Substitutions in a minibinder against YaaA

The target is the S4 domain-containing protein YaaA from Streptococcus.

Target sequence: MNYKLFDEFITLQALFKELGIIHSGGAIKTFLLENQVVVNDEPEARRGRKLRVGDEIKVIGTEDVITILQPSPEEIKEHQADKLEKERVAQLVKKLNQEQKKHSKTKKEENKRKPIRFPGT

Starting binder: NLNRFPRRKLIRELRQLIATLRNLLRILRRAGGGQARMVRDLIRSVIRFIRKVMRQIREVEEEMNQ

Predicted structure:
């Protein structure tokens, strides 16, 4: 399994969360207690271990082998563009949802106080 | 096999994107003018991300079958 690193480093906790090996950052402590994790053939028990391009991470007794790779210039450009677009979409969706909540509350309160009347058309 | 953890995360991301798409379609039904144009643009972006995630899931499934 290959992981392309777009930052200077990623912590062991963050890597395992991003790959879905753990469901949350809090699960890393239990995972490291129950599993033998090896970084570059050395045992590692620290959730905050910084991993960089060229590092190999193995979980002993499993097929999970992770290699940290340098992304290509094209991959870096696409990654940044996707990140910006996701941020833009998330901000606008949040704004739209807030506007819909305000309109929905007003309609619900008005409908509760008045008998339902169907418009004639 | 331990559950392919990257696949589970990708499927969760896909479900979130589909939920966002459904919400935007609902909003589009009531939108007018410039707001409708903005919502359509967001829908196109969300559909592009859905397609990317679906491709990633297929790639993971192909690796599992090898």

All structures and outcomes here are computed, so every change in binding is a prediction rather than a measurement.

The first design, Q35E+S45V, ranks far below the starting binder, which remains the template, the best design so far and the basis for the next. Both positions lie in binder helix 2. Residue 35 rests against target L96 before and after. Valine at 45 adds contact with target V89 but loses the serine's hydrogen bond to target E85, and the salt bridge from binder D41 to target R88 also disappears. The lost polar contacts may matter, as may the added negative charge.

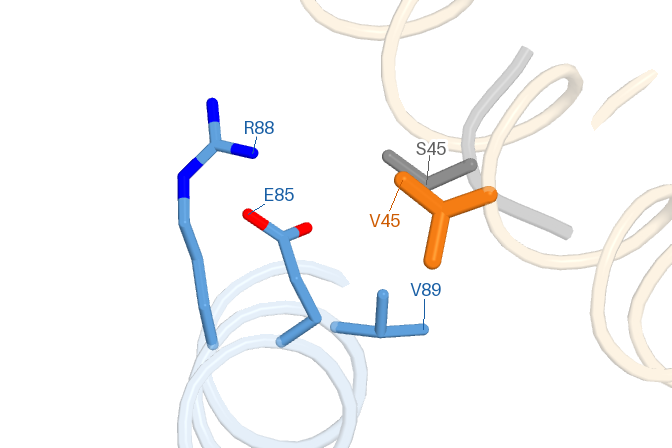
S45V beside target E85, R88 and V89, with the old side chain gray, the new one orange and target residues blue. Throughout, dashed lines are the polar contacts of just the one model drawn; the description keeps to bonds found in a majority of the models.

R26M+D41A ranks about level with the template and is not kept. In helix 1, methionine gives up the arginine's marginal contact with target Q100, and in helix 2, alanine removes the salt bridge to target R88. That bridge appears dispensable, perhaps because ion pairs near solvent must compete with water.

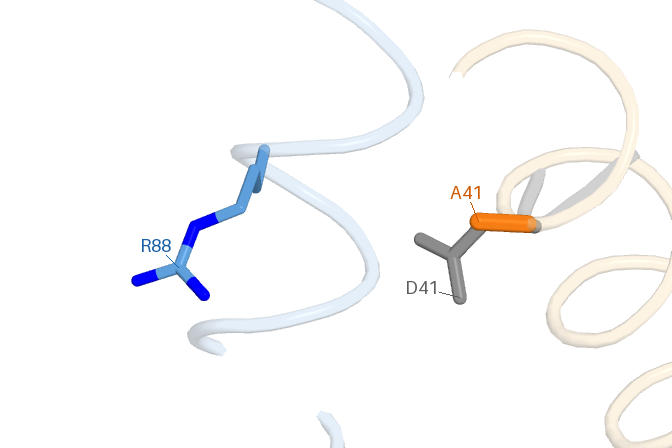
D41A shown with target R88.

N1K+D41Y is expected to reduce affinity. The lysine at the binder's N terminus only grazes target D64. Tyrosine replaces the salt bridge with hydrogen bonds to target E85 and R88, while binder S45 stops packing against that glutamate. Since alanine seems tolerated at 41, the ring may be disturbing its neighbor, although N1K could also contribute.

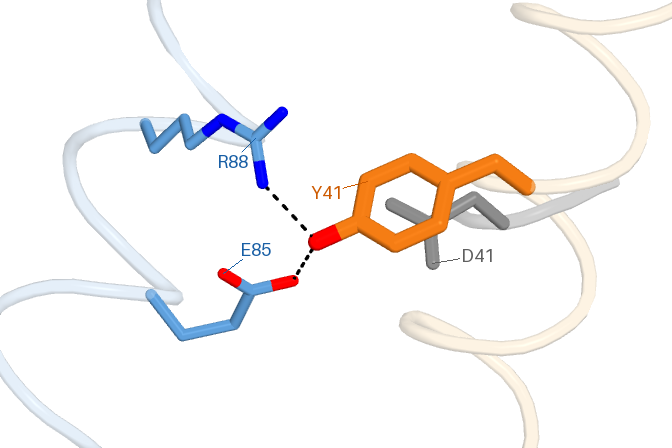
D41Y beside target E85 and R88.

V46I+K52N, both in helix 2, ranks lower. Isoleucine makes fuller contact with target V89, but the shorter, neutral asparagine loses the lysine's salt bridges to target E78 and D82. Binder F49 also parts from target D82. The loss of a positive charge opposite this acidic patch probably outweighs the extra packing.

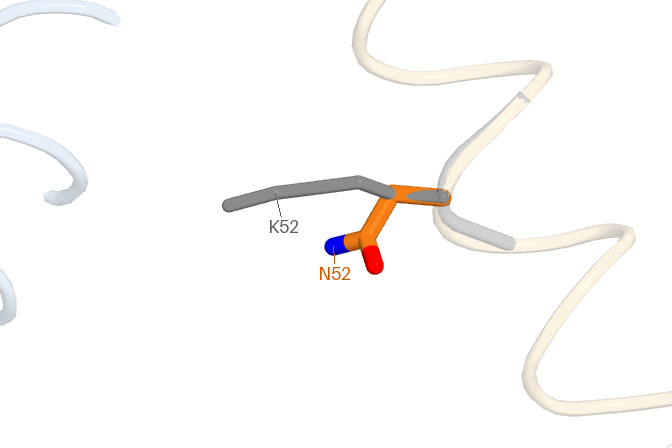
K52N, with the old binder overlaid on the new pose and no target residue near enough to draw.

With L24D+S45G, the design ranks far lower. In the template, L24 in helix 1 lies against target V93, and S45 hydrogen-bonds to target E85. The variant cannot be placed reliably, so its contacts are unknown. Aspartate is costly to bury beside a valine and glycine tends to destabilize helices, so either could be responsible.

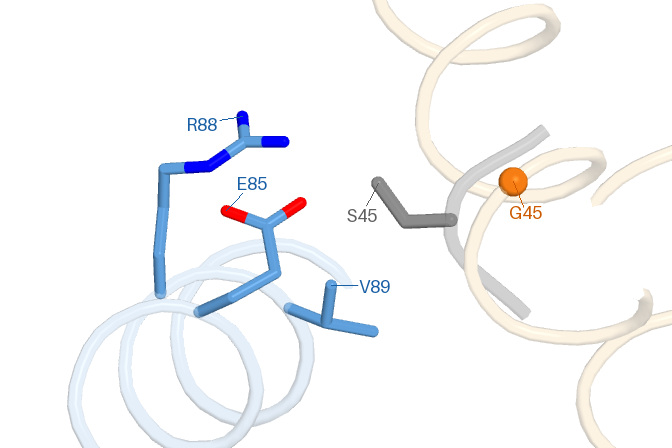
S45G overlaid on the earlier design's pose, near target E85, R88 and V89.

L2F+K9E leaves predicted affinity essentially unchanged, and the template stays. Early in helix 1, phenylalanine loses the leucine's faint contacts with target T62 and D64. Glutamate loses both the lysine's packing against target E18 and its hydrogen bond to that backbone. These contacts seem to contribute little in this template.

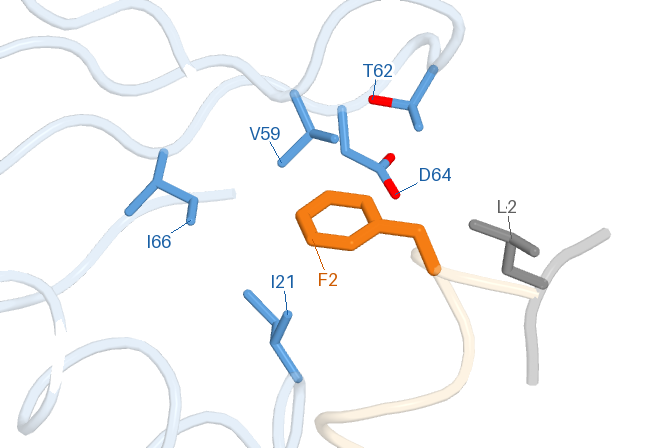
L2F among target I21, V59, T62, D64 and I66.

P6Y+S45Y ranks below the template. Binder Y6 lies against target M1 and L19 and forms a backbone hydrogen bond with the latter. Binder Y45 touches target E85, V89 and F118, but lacks the serine's hydrogen bond. The binder shifts, gaining contacts through L2, K9 and L17, while its N23, L24 and I27 let go of target N97, V93 and Q100. The gains apparently fail to repay these losses.

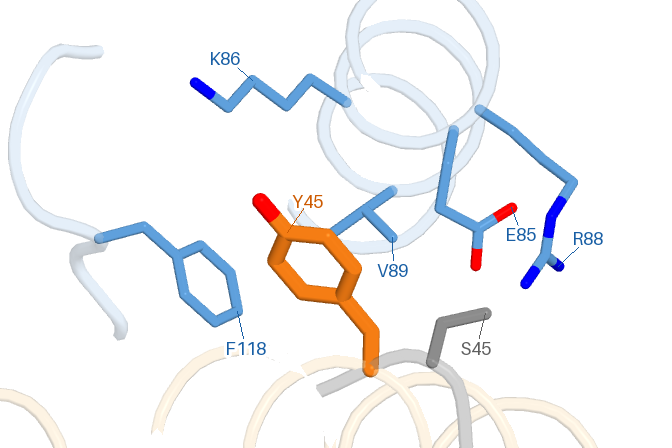
S45Y with target E85, K86, R88, V89 and F118.

K9R+R48Q makes no appreciable difference to the ranking and is not adopted. Arginine at 9 preserves the hydrogen bond to the backbone of target E18. Glutamine at 48, in helix 2, drops the salt bridge to target E85, while binder I27 picks up target L96. This bridge, too, looks expendable.

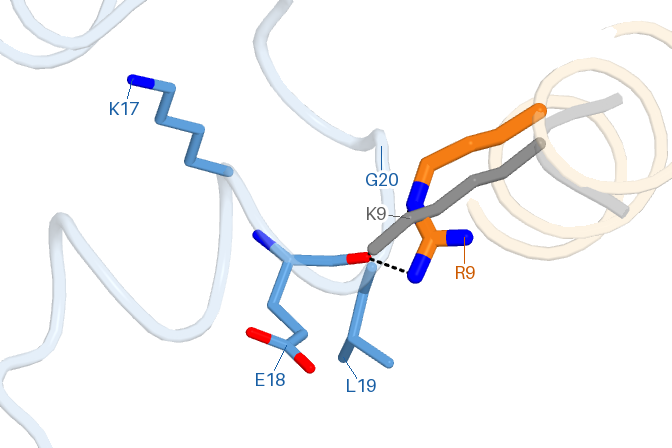
K9R beside target K17, E18, L19 and G20.

F49W+K52N is expected to reduce affinity greatly, and yields no dependable binding geometry. The template's F49, in helix 2, nestles among target D82, E85 and K86, whose side chains offer nonpolar carbons despite their charged tips. Tryptophan may be too large there, though K52N also removes the charge that pairs with the acidic patch.

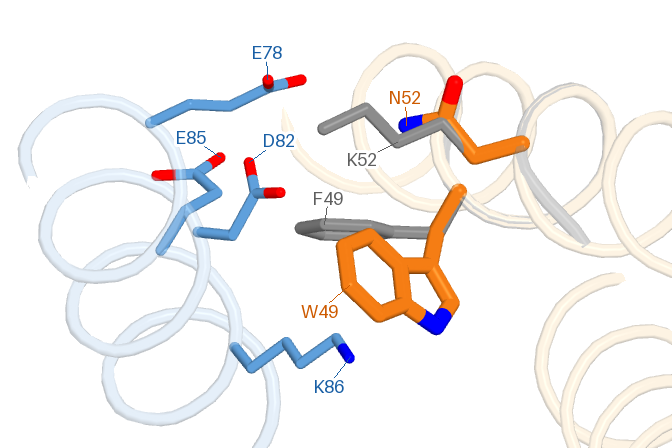
F49W+K52N overlaid on the earlier design's pose, near target E78, D82, E85 and K86.

K9L+L42R falls far below the template, with its position on the target uncertain. Binder L42, in helix 2, normally meets target V89 and L92. Because other changes at 9 appear tolerated, the likelier cause is a charged arginine facing this hydrophobic surface.

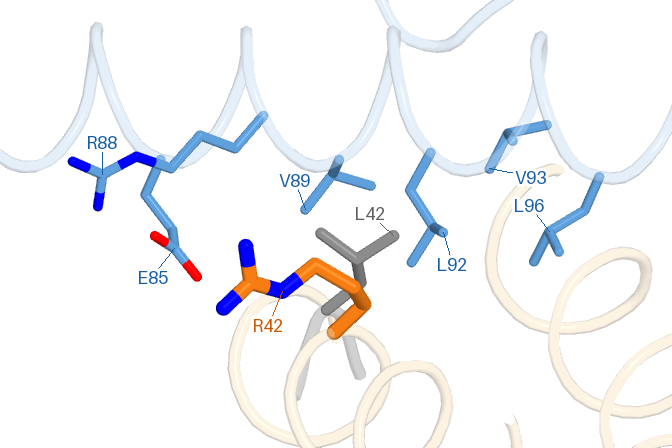
L42R with target E85, R88, V89, L92, V93 and L96.

For F5I+F49D, predicted affinity drops sharply and no trustworthy complex emerges. The binder loses two rings, F5 against target G20 and I21, and F49 against the target helix. Aspartate at 49 would offer less packing and put negative charge near target D82 and E85, a plausible source of repulsion.

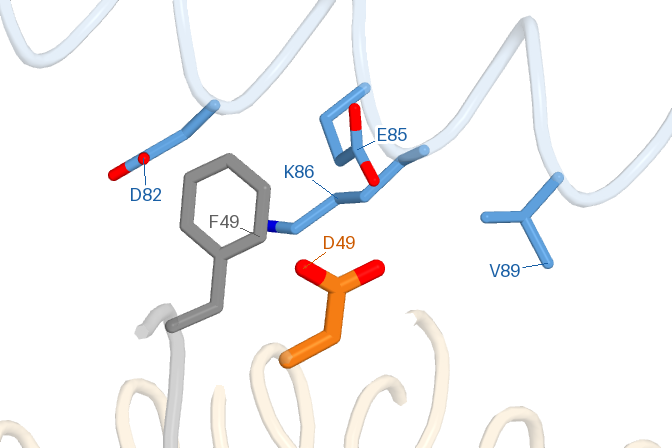
F49D beside target D82, E85, K86 and V89.

L2R+K52E ranks far lower. The binder adopts a different pose, in which neither new residue holds a contact with the target. Arginine loses only the leucine's faint contacts, whereas glutamate reverses the charge that pairs with target E78 and D82. Repulsion from that patch is the likelier explanation.

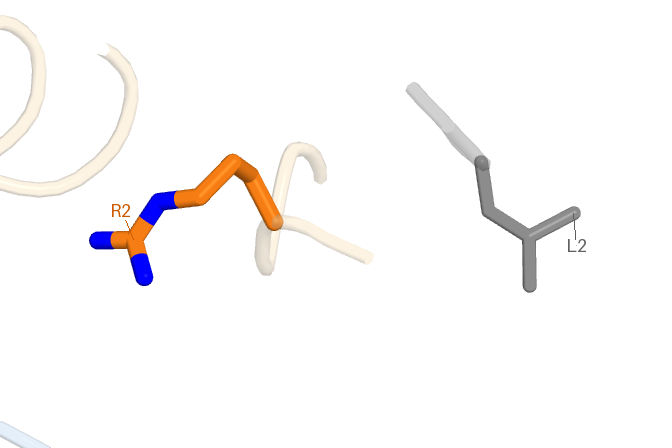
L2R, with the old binder overlaid on the new pose and no target residue near enough to draw.

N1S+F5P ranks higher and becomes the template. Binder residue 1 has no lasting target contact in either form. Proline gives up the phenylalanine's packing against target G20 and I21 and merely brushes target E18. However, binder N3 now lies against target Y3 and K4 and hydrogen-bonds to the latter's backbone. Proline, often accommodated near the start of a helix, may favor this arrangement, but neither substitution is tested alone.

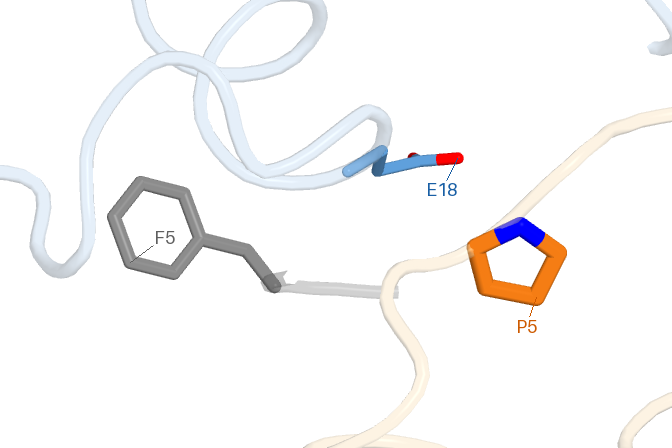
F5P near target E18, with the old binder overlaid on the new pose.

On this template, P6Y+L42W is expected to reduce affinity. Where binder P6 touches target L19 and G20, tyrosine meets target M1 and L19 and again makes the backbone hydrogen bond. Tryptophan keeps target V89 but trades L92 for L96. The binder shifts, so that its L2 engages target I21 and D64 while its N3 disengages. Either bulky ring may fit awkwardly.

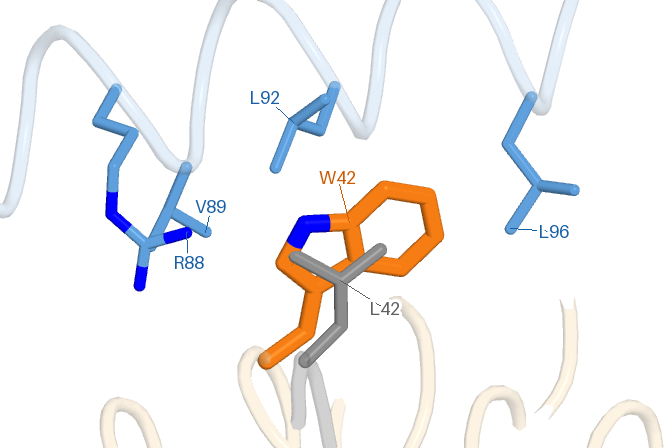
L42W beside target R88, V89, L92 and L96.

N3Q+R4S, early in helix 1, ranks lower. The longer glutamine loses the asparagine's hold on target Y3 and K4, and serine loses the arginine's light touch on target E18 and L19. As the pose shifts, binder K9 gains a salt bridge to target E18, but binder R8 loses a hydrogen bond to target H23. This template may depend on the asparagine's precise reach.

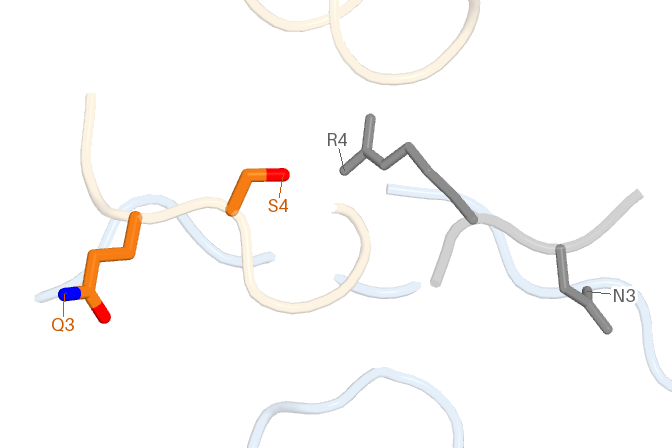
N3Q+R4S, with the old binder overlaid on the new pose and no target residue near enough to draw.

With N3Y+F49R, predicted affinity falls steeply, and the binder cannot be positioned reliably. Tyrosine replaces the small amide that bonds to the backbone of target K4. Arginine might seem suited to target D82 and E85, but it would also approach target K86 and probably cannot reproduce the phenyl ring's packing.

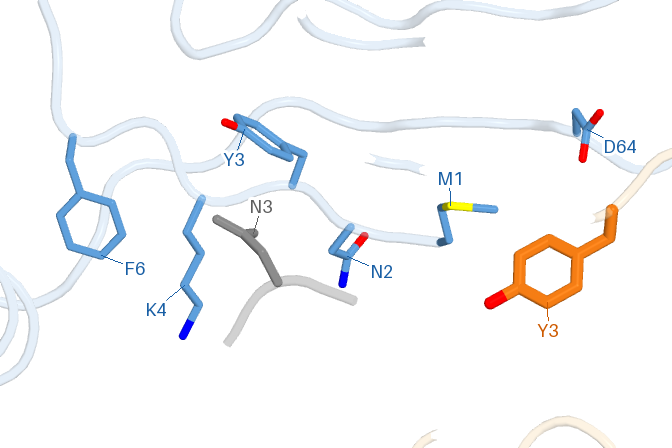
N3Y overlaid on the earlier design's pose, near target M1, N2, Y3, K4, F6 and D64.

N3A+F49A ranks far below the template, leaving the binding geometry unresolved. Alanine adds neither bulk nor charge, so the likely cost lies in what is removed, the amide beside target K4 and the ring against target D82, E85 and K86.

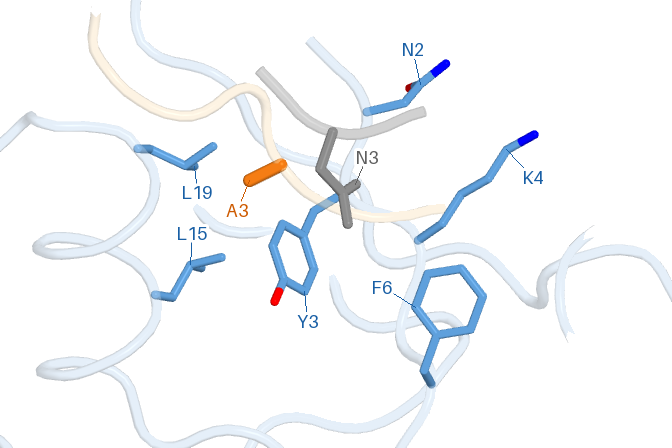
N3A overlaid on the earlier design's pose, near target N2, Y3, K4, F6, L15 and L19.

D41Q+F49H is expected to reduce affinity greatly and gives no reliable complex. Glutamine cannot form the salt bridge to target R88, but losing it seems harmless with alanine. Suspicion therefore falls on histidine, which is aromatic but smaller and more polar than phenylalanine.

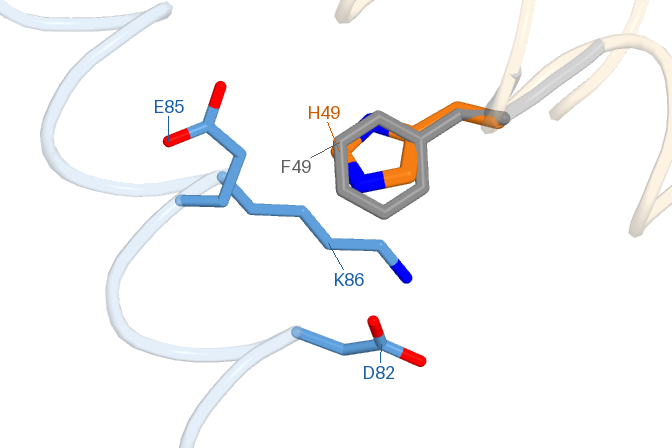
F49H overlaid on the earlier design's pose, near target D82, E85 and K86.

P6L+V53T is expected to enhance affinity and becomes the template. Leucine keeps the packing against target L19 and adds a backbone hydrogen bond with it, plausibly because, unlike proline, it has an amide hydrogen to donate. The binder shifts, its N3 releasing target Y3 and K4 while its L2 settles against target M1 and I21 and makes a backbone hydrogen bond to target D64. Residue 53, in binder helix 2, has no lasting target contact before or after, so contacts cannot explain any part it plays.

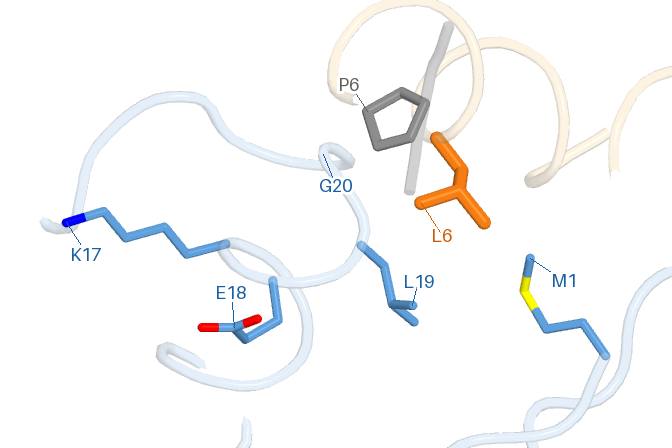
P6L beside target M1, K17, E18, L19 and G20.

The best design overall carries N1S+F5P+P6L+V53T. It ranks far above the starting binder, and its interface is predicted with confidence.

Final binder: SLNRPLRRKLIRELRQLIATLRNLLRILRRAGGGQARMVRDLIRSVIRFIRKTMRQIREVEEEMNQ

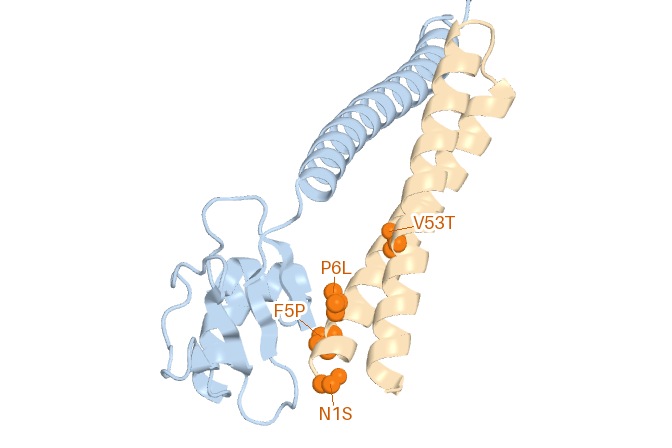
The whole final complex, with the target pale blue, the binder pale orange and the side chains that differ from the start as orange spheres.

The predictions favor a binder whose helix 2 offers phenylalanine at 49 to target D82, E85 and K86, leucine at 42 to target V89 and L92, and a positive charge at 52 to target E78 and D82. They also favor keeping serine at 45 for target E85 and a hydrophobic residue at 24 for target V93. Because substitutions come in pairs, these assignments remain inferences. The contacts of binder residues 9, 41 and 48 appear less important.

Both predicted gains accompany rearrangements at the start of binder helix 1, ending with proline at 5 and leucines at 2 and 6 that combine nonpolar packing with backbone hydrogen bonds. The predictions argue against charges at binder positions 24 and 42, neutralizing or reversing the charge at 52, large rings at 41, 42 and 45, and every tested replacement of F49.